Sequence changes in a helical minibinder against a Planctomycetota response regulator

The target is a response regulator from Planctomycetota, and the sequence used here may be only one domain of it. Proteins of this family typically act as switches in bacterial signaling, changing their output when phosphorylated. Both the structures and the binding outcomes below are computed from models of the complex; none is measured, and whether any design really binds is unknown.

Target sequence: MSEKIVLLAEDDSSHEALLRRAVSQSGVPCRLEVVHDGIEVIEYLFCTGKYANRDSQESPSLILLDLKMPRMNGLQVLQVLRRVRGNDFARFAPVVVLTSSESDHDVVEAYRLGAQSYICKPLDYPGFASAVAETLQYWIGLNKSAPKHHLGAYAMHEGL

The site on the target combines two helical stretches with the loops beside them. One stretch offers I39, I42, E43 and F46, and leads into a loop running from C47 to A52. The other offers Q76, Q79, V80, R83 and V84, flanked by loop residues R71, M72, N87 and F89. The surface is therefore mixed: greasy patches around F46, V80, V84 and F89 lie among charged residues such as E43, R71 and R83.

The binder is a 93-residue minibinder that meets this surface mainly with its helices 1 and 4, with a smaller contribution from helix 3. In each round, one or two substitutions are made in the best design so far, called the parent, and the result is compared with it.

Starting binder sequence: DIDEEDRELAENLIELAEKNFTPEILEELLEVYEEYKGLDEEEYKEKTKERARKYAKDDKKPNIGKLFFLFLLMLRELGDILVDLFEEPIKNQ

Here is the predicted structure of the unmutated complex.
């Protein structure tokens, strides 16, 4: 019970298909879960709405977030997550932006709102596949997430 | 501009709330906000989180408490922009 989950937020079915292919070809063992808009990201992470039956113990190890999504875009998702991340509730995985936007404004805002990395999607498939593989190798293979329980925390077992 | 971005976020938060909260929970959300909005930031977070915990113990809605608290934090950040949207009547002619 240790296969790591990658949550992908991507509304474009063609980009989703390319991402699934790139993840499969990366050789990094992980389970890819896909949501298609920002509201679904929140519902997934909070185990509400259409994800109400999700096991909250099976949380993502990495969130790949596109900025250009309907209903709640990626910057709005980051703003919501930033608000709760500093509270007892906030134990969300690192958010890595993976998007076509090269806008300086989007980069600055994403980092201000707590993104751990910002990756502009390469236009060619080999570049795209390489970027995905390197991202997974670091965040799934090398990165060490903060533990759920931290010595000295009064509410370490309350887990919201 | 900033007000327009906040309005867009508030509108999306309304959709999220309508999908996940009953009318009774929505009413309580606003009541709790009004009750505590005058407190300083630390007291507001403590008091509103305590109120949200009643939903965390409901067998039928185990994660609603976290979402309820999220909305209390967003109400504080967005203020009247979000409050006004919760109170708007259904748009139709």
């Amino acid at each position: 019970m240790s296969e790591k989950i990658v949550l992908l937020a991507e509304d474009d079915s063609s980009h989703e298909a390319l991402l699934r292919r790139a993840v499969s070809q990366s050789g990094v063992p992980c389970r890819l879960e896909v949501v298609h808009d920002g509201i679904e990201v929140i519902e997934y992470l909070f185990c509400t709405g259409k994800y109400a039956n999700r096991d909250s113990q099976e949380s993502p190890s990495l969130i790949l977030l596109d900025l250009k999504m309907p209903r709640m875009n990626g910057l709005q998702v980051l703003q919501v997550l930033r608000r709760v991340r500093g509270n007892d509730f906030a134990r969300f995985a690192p958010v890595v932006v993976l998007t076509s936007s090269e806008s300086d404004h989007d980069v600055v805002e994403a980092y201000r709102l707590g993104a751990q990395s910002y990756i502009c999607k390469p236009l060619d498939y080999p570049g795209f596949a390489s970027a995905v593989a390197e991202t997974l190798q670091y965040w799934i293979g090398l990165n060490k997430s903060a533990p759920k329980h931290h010595l000295g925390a009064y509410a370490m077992h309350e887990g919201l | 501009d900033i007000d327009e971005e906040d309005r867009e976020l508030a509108e999306n938060l309304i959709e999220l709330a309508e999908k996940n909260f009953t009318p009774e929970i929505l009413e309580e959300l606003l009541e709790v906000y009004e009750e505590y909005k005058g407190l300083d930031e630390e007291e507001y977070k403590e008091k509103t989180k305590e109120r949200a915990r009643k939903y965390a113990k409901d067998d039928k809605k185990p994660n609603i408490g976290k979402l309820f608290f999220l909305f209390l934090l967003m109400l504080r950040e967005l203020g009247d922009i979000l409050v006004d949207l919760f109170e708007e009547p259904i748009k139709n002619q």

The first round makes two substitutions, D6H/L70I. Binding strength for the variant seems much lower than for the parent, which is kept. D6, on binder helix 1, has only a marginal contact with the target's Q79, and H6 is no different. L70, on helix 4, packs against the target's F46, V80 and V84; I70 keeps F46 and V84 but loses V80, and the binder's L73 also loses V84. The weaker greasy contact may contribute, though the two substitutions are not separated.

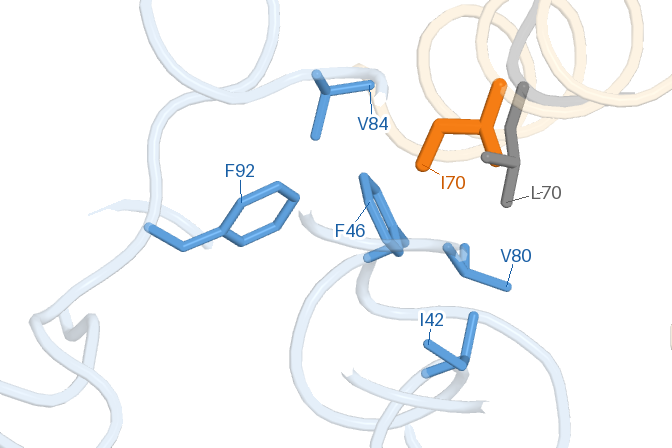
L70I in close-up, with the old side chain in gray, the new one in orange, and target residues I42, F46, V80, V84 and F92 in blue. These views use one predicted model apiece and draw its polar contacts as dashes; the description keeps to bonds found in a majority of the models.

The next substitution is R53K, on binder helix 3. The variant's predicted affinity probably stays level with the parent's, so the parent is retained. R53 has no steady contact with the target, and K53 gains only a marginal one with the target's L160. The positive charge is preserved at a position that contributes little to the modeled interface, which is consistent with the small effect.

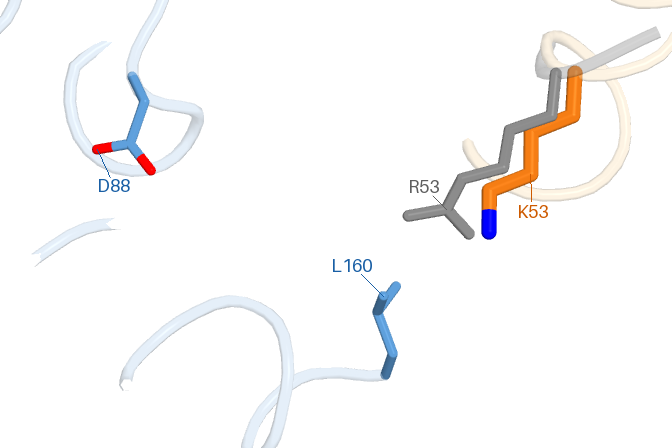
R53K in close-up, with target residues D88 and L160.

E8R is set against the parent, and its predicted binding to the target is found to be inferior. The parent stands. E8 lies on binder helix 1 and only grazes the target's Q76, as does R8. The substitution reverses a charge, but the contacts do not show why that should matter here.

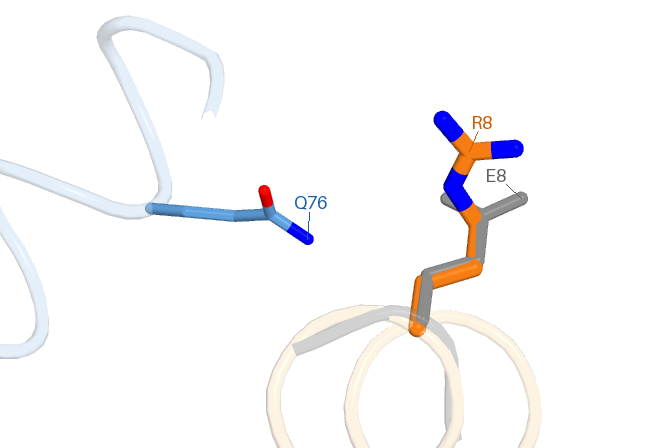
E8R in close-up, with target residue Q76.

L9R, also on binder helix 1. Predicted outcome: a large loss of affinity, with no change of parent. L9 packs against the target's Q76 and Q79, while R9 keeps only Q79. Around it, the binder's K19 loses its salt bridge with the target's E43, L67 loses T48, and L16 exchanges E43 for I39. N20 gains packing on E43, and the side chain of N63 gains a hydrogen bond to the backbone of F46. These gains do not appear to compensate for putting a charged side chain where a nonpolar one had packed.

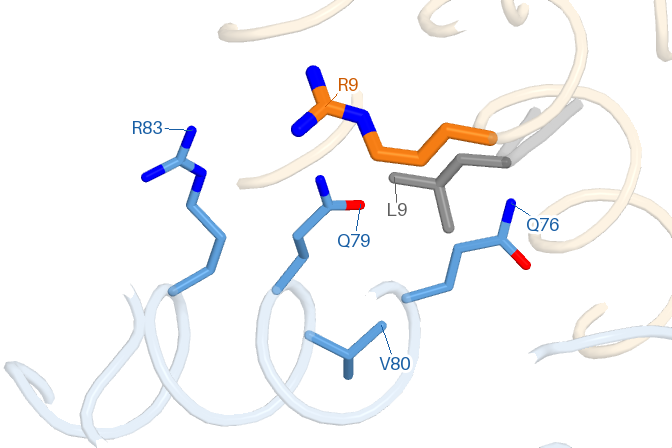
L9R in close-up, with target residues Q76, Q79, V80 and R83.

The following round pairs L16Q/F69Y. Binding strength for this variant seems much lower than for the parent, which is carried forward unchanged. In the parent, L16 on helix 1 packs against the target's I42 and E43, and F69 on helix 4 packs against N87 and F89. The model does not place the variant reliably, so its new contacts cannot be read. Both substitutions add polarity to nonpolar side chains, a plausible source of the loss, but their shares are unknown.

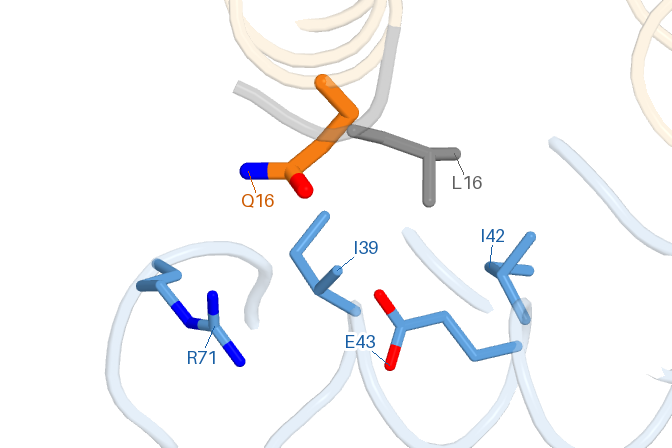
L16Q in close-up, with target residues I39, I42, E43 and R71.

K66V/E77F changes two positions on binder helix 4. The variant's affinity probably sinks far below the parent's, and the parent is kept. K66 packs against the target's F46, F89 and L160; V66 keeps the two phenylalanines and exchanges L160 for M156. E77 forms a hydrogen bond with Q79 and a salt bridge with R83, whereas F77 only packs against R83. The binder also shifts on the target, and N20 loses its hydrogen bond to E43, K49 its salt bridge with D88, and L67 its packing on F46. Removing the negative charge opposite R83 is a likely contributor, but the pair cannot be divided.

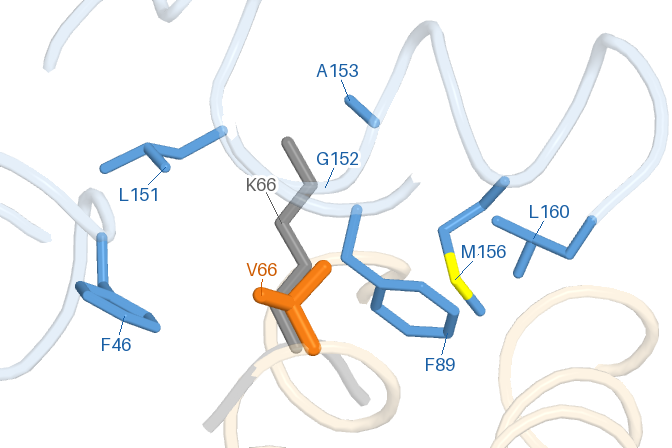
K66V in close-up, with target residues F46, F89, L151, G152, A153, M156 and L160.

K66L returns to the first of those positions alone. Set against the parent, its predicted binding is found to be inferior, and the parent remains in place. L66 still packs against the target's F46 and F89 but no longer reaches L160. Elsewhere, the binder's K49 loses its salt bridge with D88 and L73 loses V84. Leucine is shorter than lysine and uncharged, which may explain part of the loss.

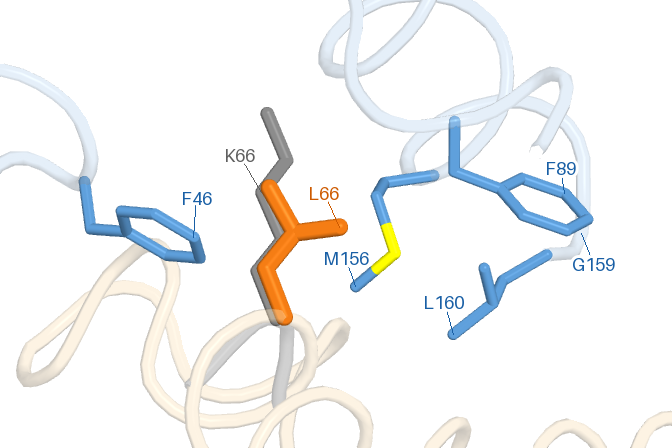
K66L in close-up, with target residues F46, F89, M156, G159 and L160.

N20R/N63F. Predicted outcome: a large loss of affinity, leaving the parent as it was. N20, on helix 1, forms hydrogen bonds with the target's E43 and T48 and, through its side chain, with the backbone of G49. N63, on helix 4, packs against F46 and C47. The variant has no dependable modeled placement, so what R20 and F63 touch is unclear. Both new side chains are much larger than asparagine and may not fit, but neither can be singled out.

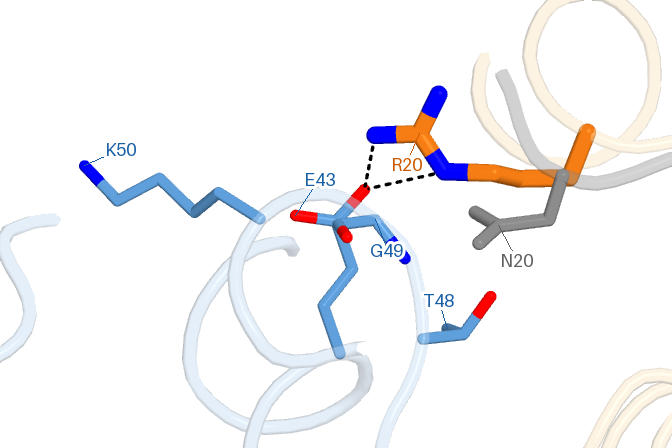
N20R in close-up, with target residues E43, T48, G49 and K50.

L73W is a single substitution on binder helix 4. Its binding strength seems lower than the parent's, and the parent is not replaced. L73 packs against the target's R83 and V84, while W73 keeps R83 and loses V84. Tryptophan is much bulkier than leucine, so the larger ring system may fit poorly beside V84.

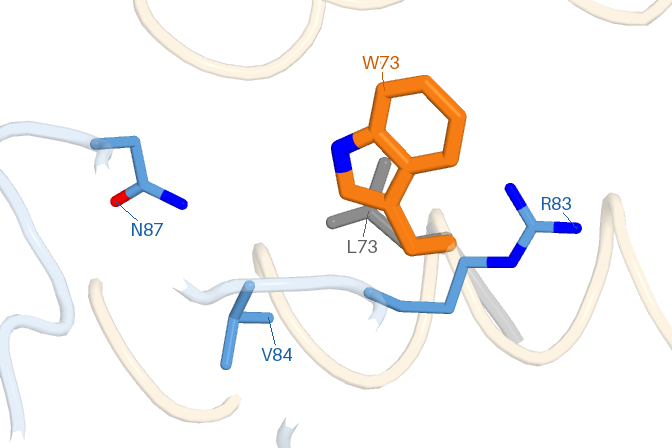
L73W in close-up, with target residues R83, V84 and N87.

L9V tests a smaller nonpolar side chain on helix 1. The variant's predicted affinity probably sinks far below the parent's, which is retained. L9 packs against the target's Q76 and Q79; the modeled position of V9 is too uncertain to interpret. Because valine is also nonpolar, its smaller size is the more likely problem.

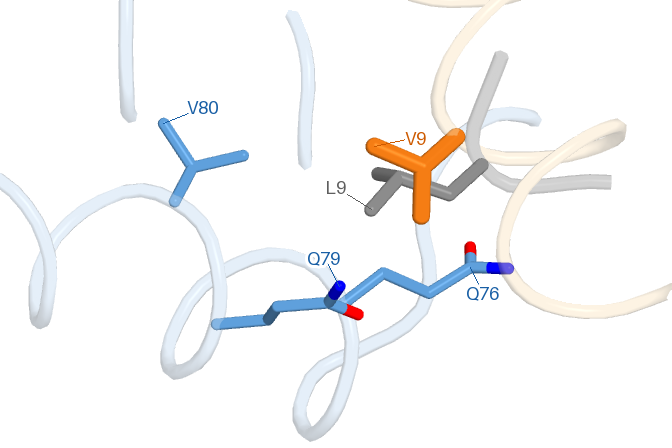
L9V in close-up, with target residues Q76, Q79 and V80.

L9H places a polar ring at the same position. Set against the parent, its predicted binding is found to be far inferior, and the parent stays. H9 packs against the target's M72 and Q76 but gives up Q79, and the binder's K49 loses its salt bridge with D88. The loss of leucine's nonpolar character may matter here, since the new contact with M72 does not seem to make up for it.

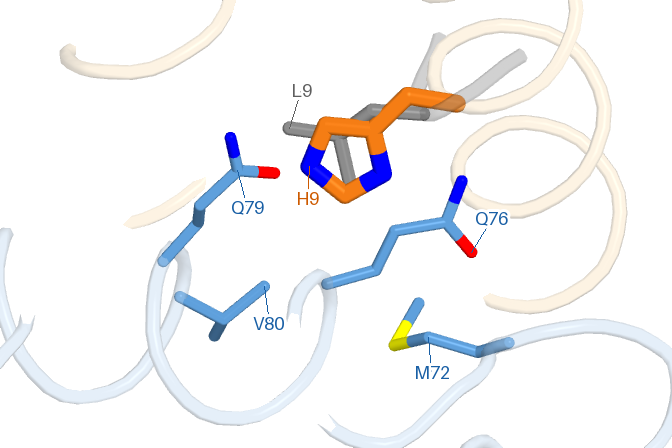
L9H in close-up, with target residues M72, Q76, Q79 and V80.

E15L/L67Q. Predicted outcome: a large loss of affinity, and the parent is unchanged. E15, on helix 1, packs against the target's I39 and forms a salt bridge with R71. L67, on helix 4, packs against F46 and T48. The variant's contacts cannot be read with confidence. One substitution removes a charge that pairs with R71 and the other puts a polar group near F46; either could be costly, and the round does not tell them apart.

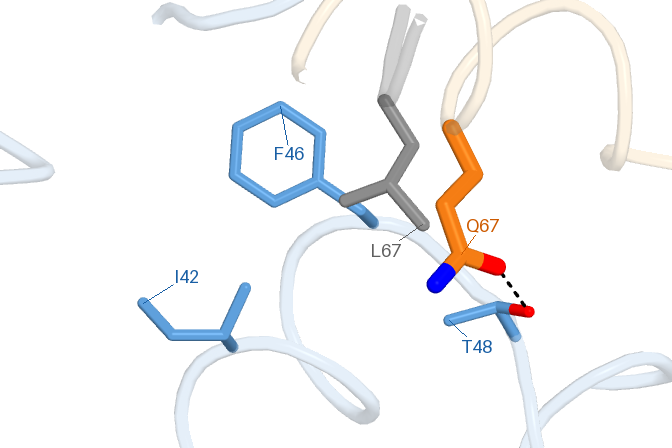
L67Q in close-up, with target residues I42, F46 and T48.

L16Y/M74V alters one residue on each of the binder's two main helices. Binding strength for the variant seems much lower than for the parent, which is kept. L16 packs against the target's I42 and E43, and M74 on helix 4 packs against V80 and R83. Neither new side chain is placed reliably. Tyrosine is larger than leucine and valine smaller than methionine, so a poorer fit is possible at either position.

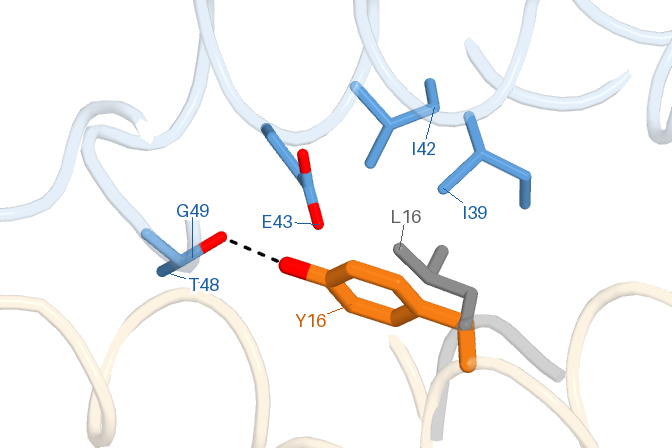
L16Y in close-up, with target residues I39, I42, E43, T48 and G49.

L9K/N63Y combines a charge on helix 1 with an aromatic ring on helix 4. The variant's affinity probably sinks far below the parent's, and the parent is again carried forward. L9 had packed against the target's Q76 and Q79, and N63 against F46 and C47; the new contacts are too uncertain to describe. A charged side chain in place of L9 is a plausible cause, but the added bulk of Y63 may also contribute.

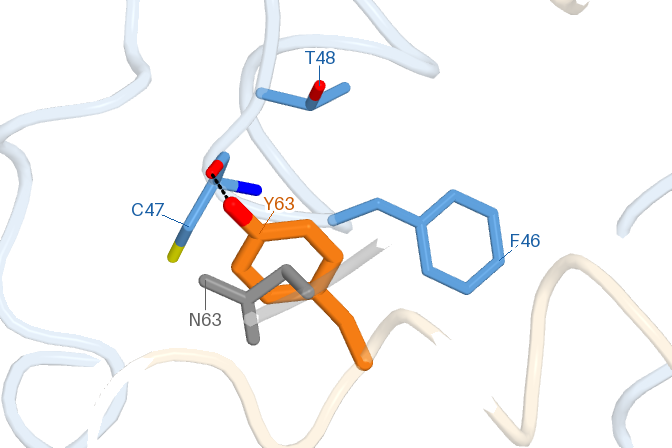
N63Y in close-up, with target residues F46, C47 and T48.

L70M is a single substitution on binder helix 4. Set against the parent, its predicted binding is found to be superior, and the L70M design becomes the new parent. M70 packs against the same target residues as L70: F46, V80 and V84. The only other change is that the binder's R76 comes near the target's R83, a meeting of like charges that should not help. The contacts therefore do not explain the gain, although methionine does keep the position nonpolar.

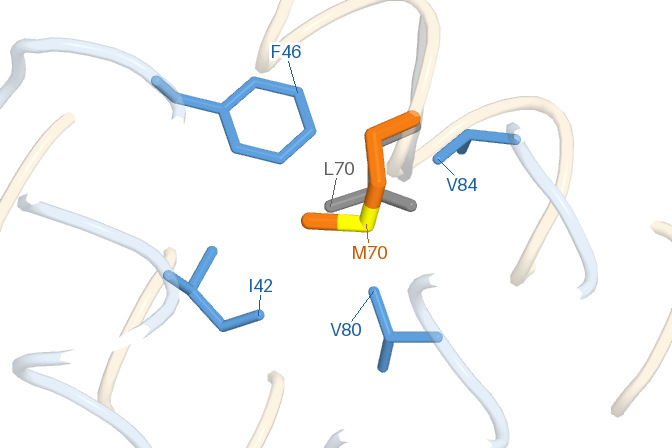
L70M in close-up, with target residues I42, F46, V80 and V84.

K19R/K49M is made in this new parent. Predicted outcome: a gain of affinity, and the variant takes over as parent. On helix 1, R19 keeps the salt bridge with the target's E43, remains close to the like-charged R71, and adds packing on I39. On helix 3, K49 has a salt bridge with D88 and packs against F89; M49 gives up the former and keeps the latter. The extra contact with I39 may help, but the gain belongs to the pair.

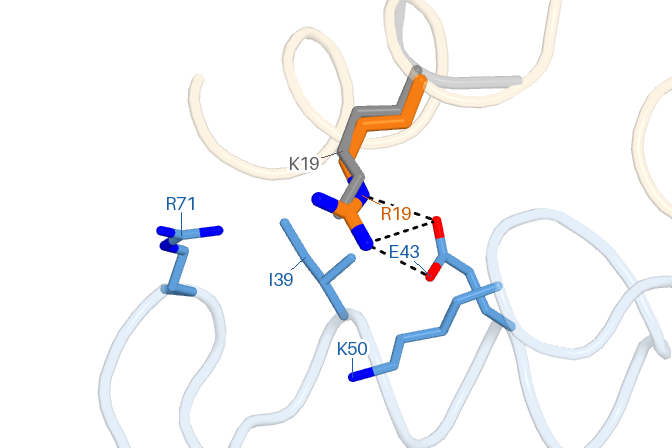
K19R in close-up, with target residues I39, E43, K50 and R71.

L67E puts a negative charge on helix 4. Binding strength for the variant seems much lower than for the parent, which now carries R19, M49 and M70 and is kept. L67 packs against the target's F46 and T48. E67 forms a hydrogen bond with T48 and still packs against it, but loses F46. The binder's N20 also loses its hydrogen bond to T48, and N63 its hydrogen bond to the backbone of C47. A charge is probably a poor substitute for a nonpolar side chain beside F46.

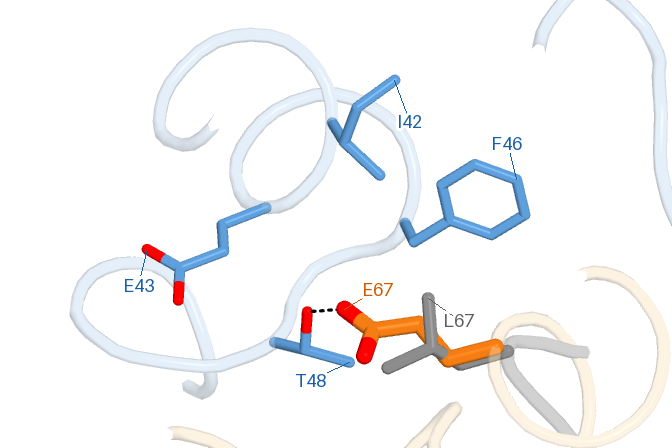
L67E in close-up, with target residues I42, E43, F46 and T48.

The last round is N12P/A52G. The variant's affinity probably sinks below the parent's, and the parent is retained. The side chain of N12, on helix 1, forms hydrogen bonds with the backbone of the target's R71 and with Q76, and packs against R71 and M72; P12 keeps only the packing. A52, on binder helix 3, has no steady contact before or after. The binder's D6 gains a salt bridge with R83 and the backbone of E8 a hydrogen bond to Q76, while E5 comes near the like-charged E109. E41 loses its salt bridge with R83, K45 moves away from that same arginine, and M49 loses F89. Proline cannot replace asparagine's side-chain hydrogen bonds, a likely factor, though A52G is not tested alone.

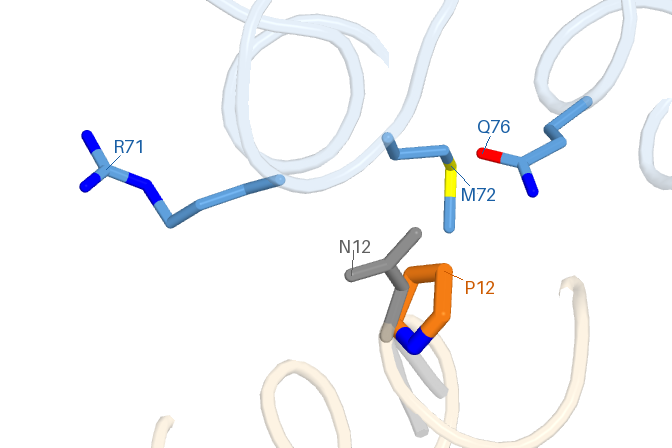
N12P in close-up, with target residues R71, M72 and Q76.

The best design overall is the one with K19R, K49M and L70M, and its predicted binding is far stronger than that of the starting design.

Final binder sequence: DIDEEDRELAENLIELAERNFTPEILEELLEVYEEYKGLDEEEYKEKTMERARKYAKDDKKPNIGKLFFMFLLMLRELGDILVDLFEEPIKNQ

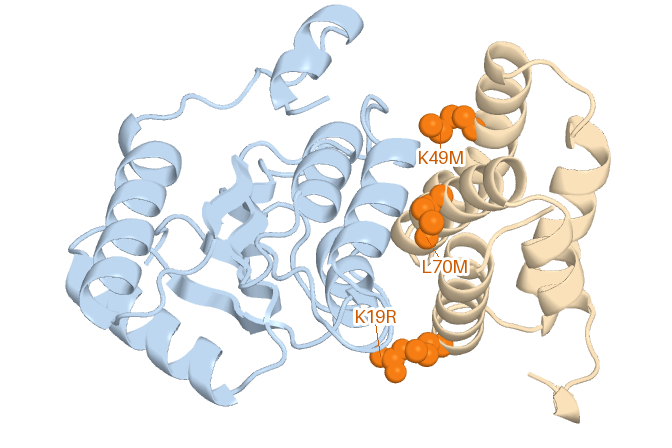
The whole final complex, with the target in pale blue, the binder in pale orange, and the side chains that differ from the start as orange spheres.

Taken together, the predictions favor a binder that matches the mixed character of this surface. On helix 1, position 9 calls for leucine against the target's Q76 and Q79: valine and histidine and arginine each cost much of the predicted affinity on their own, and lysine does no better in a pair. On helix 4, position 67 favors a nonpolar side chain beside F46, since glutamate alone is strongly unfavorable and glutamine fails in company. Position 73 favors leucine over tryptophan next to R83 and V84. Position 70 favors methionine over leucine against F46, V80 and V84, while isoleucine is seen only alongside D6H. Position 66 favors lysine over leucine, although its contact with L160 is absent from the final model and so cannot be the whole reason.

The polar and charged positions carry less certain lessons, because most are tested only in pairs. The models support keeping asparagine at 12 and 20 for hydrogen bonds around R71, Q76, E43, T48 and G49, glutamate at 15 and 77 opposite R71 and R83, and a positive side chain at 19 opposite E43. Arginine at 19 and methionine at 49 are favored together, with no way to say which matters more. Leucine at 16, asparagine at 63, phenylalanine at 69 and methionine at 74 are also best left alone on present evidence, though no round isolates them. E8 is worth keeping even though its contact is slight, whereas position 53 appears to tolerate an exchange of one positive residue for another. What the predictions advise against most clearly is charge at positions 9 and 67, and a change of size at position 9 or 73, where even another nonpolar side chain can be costly.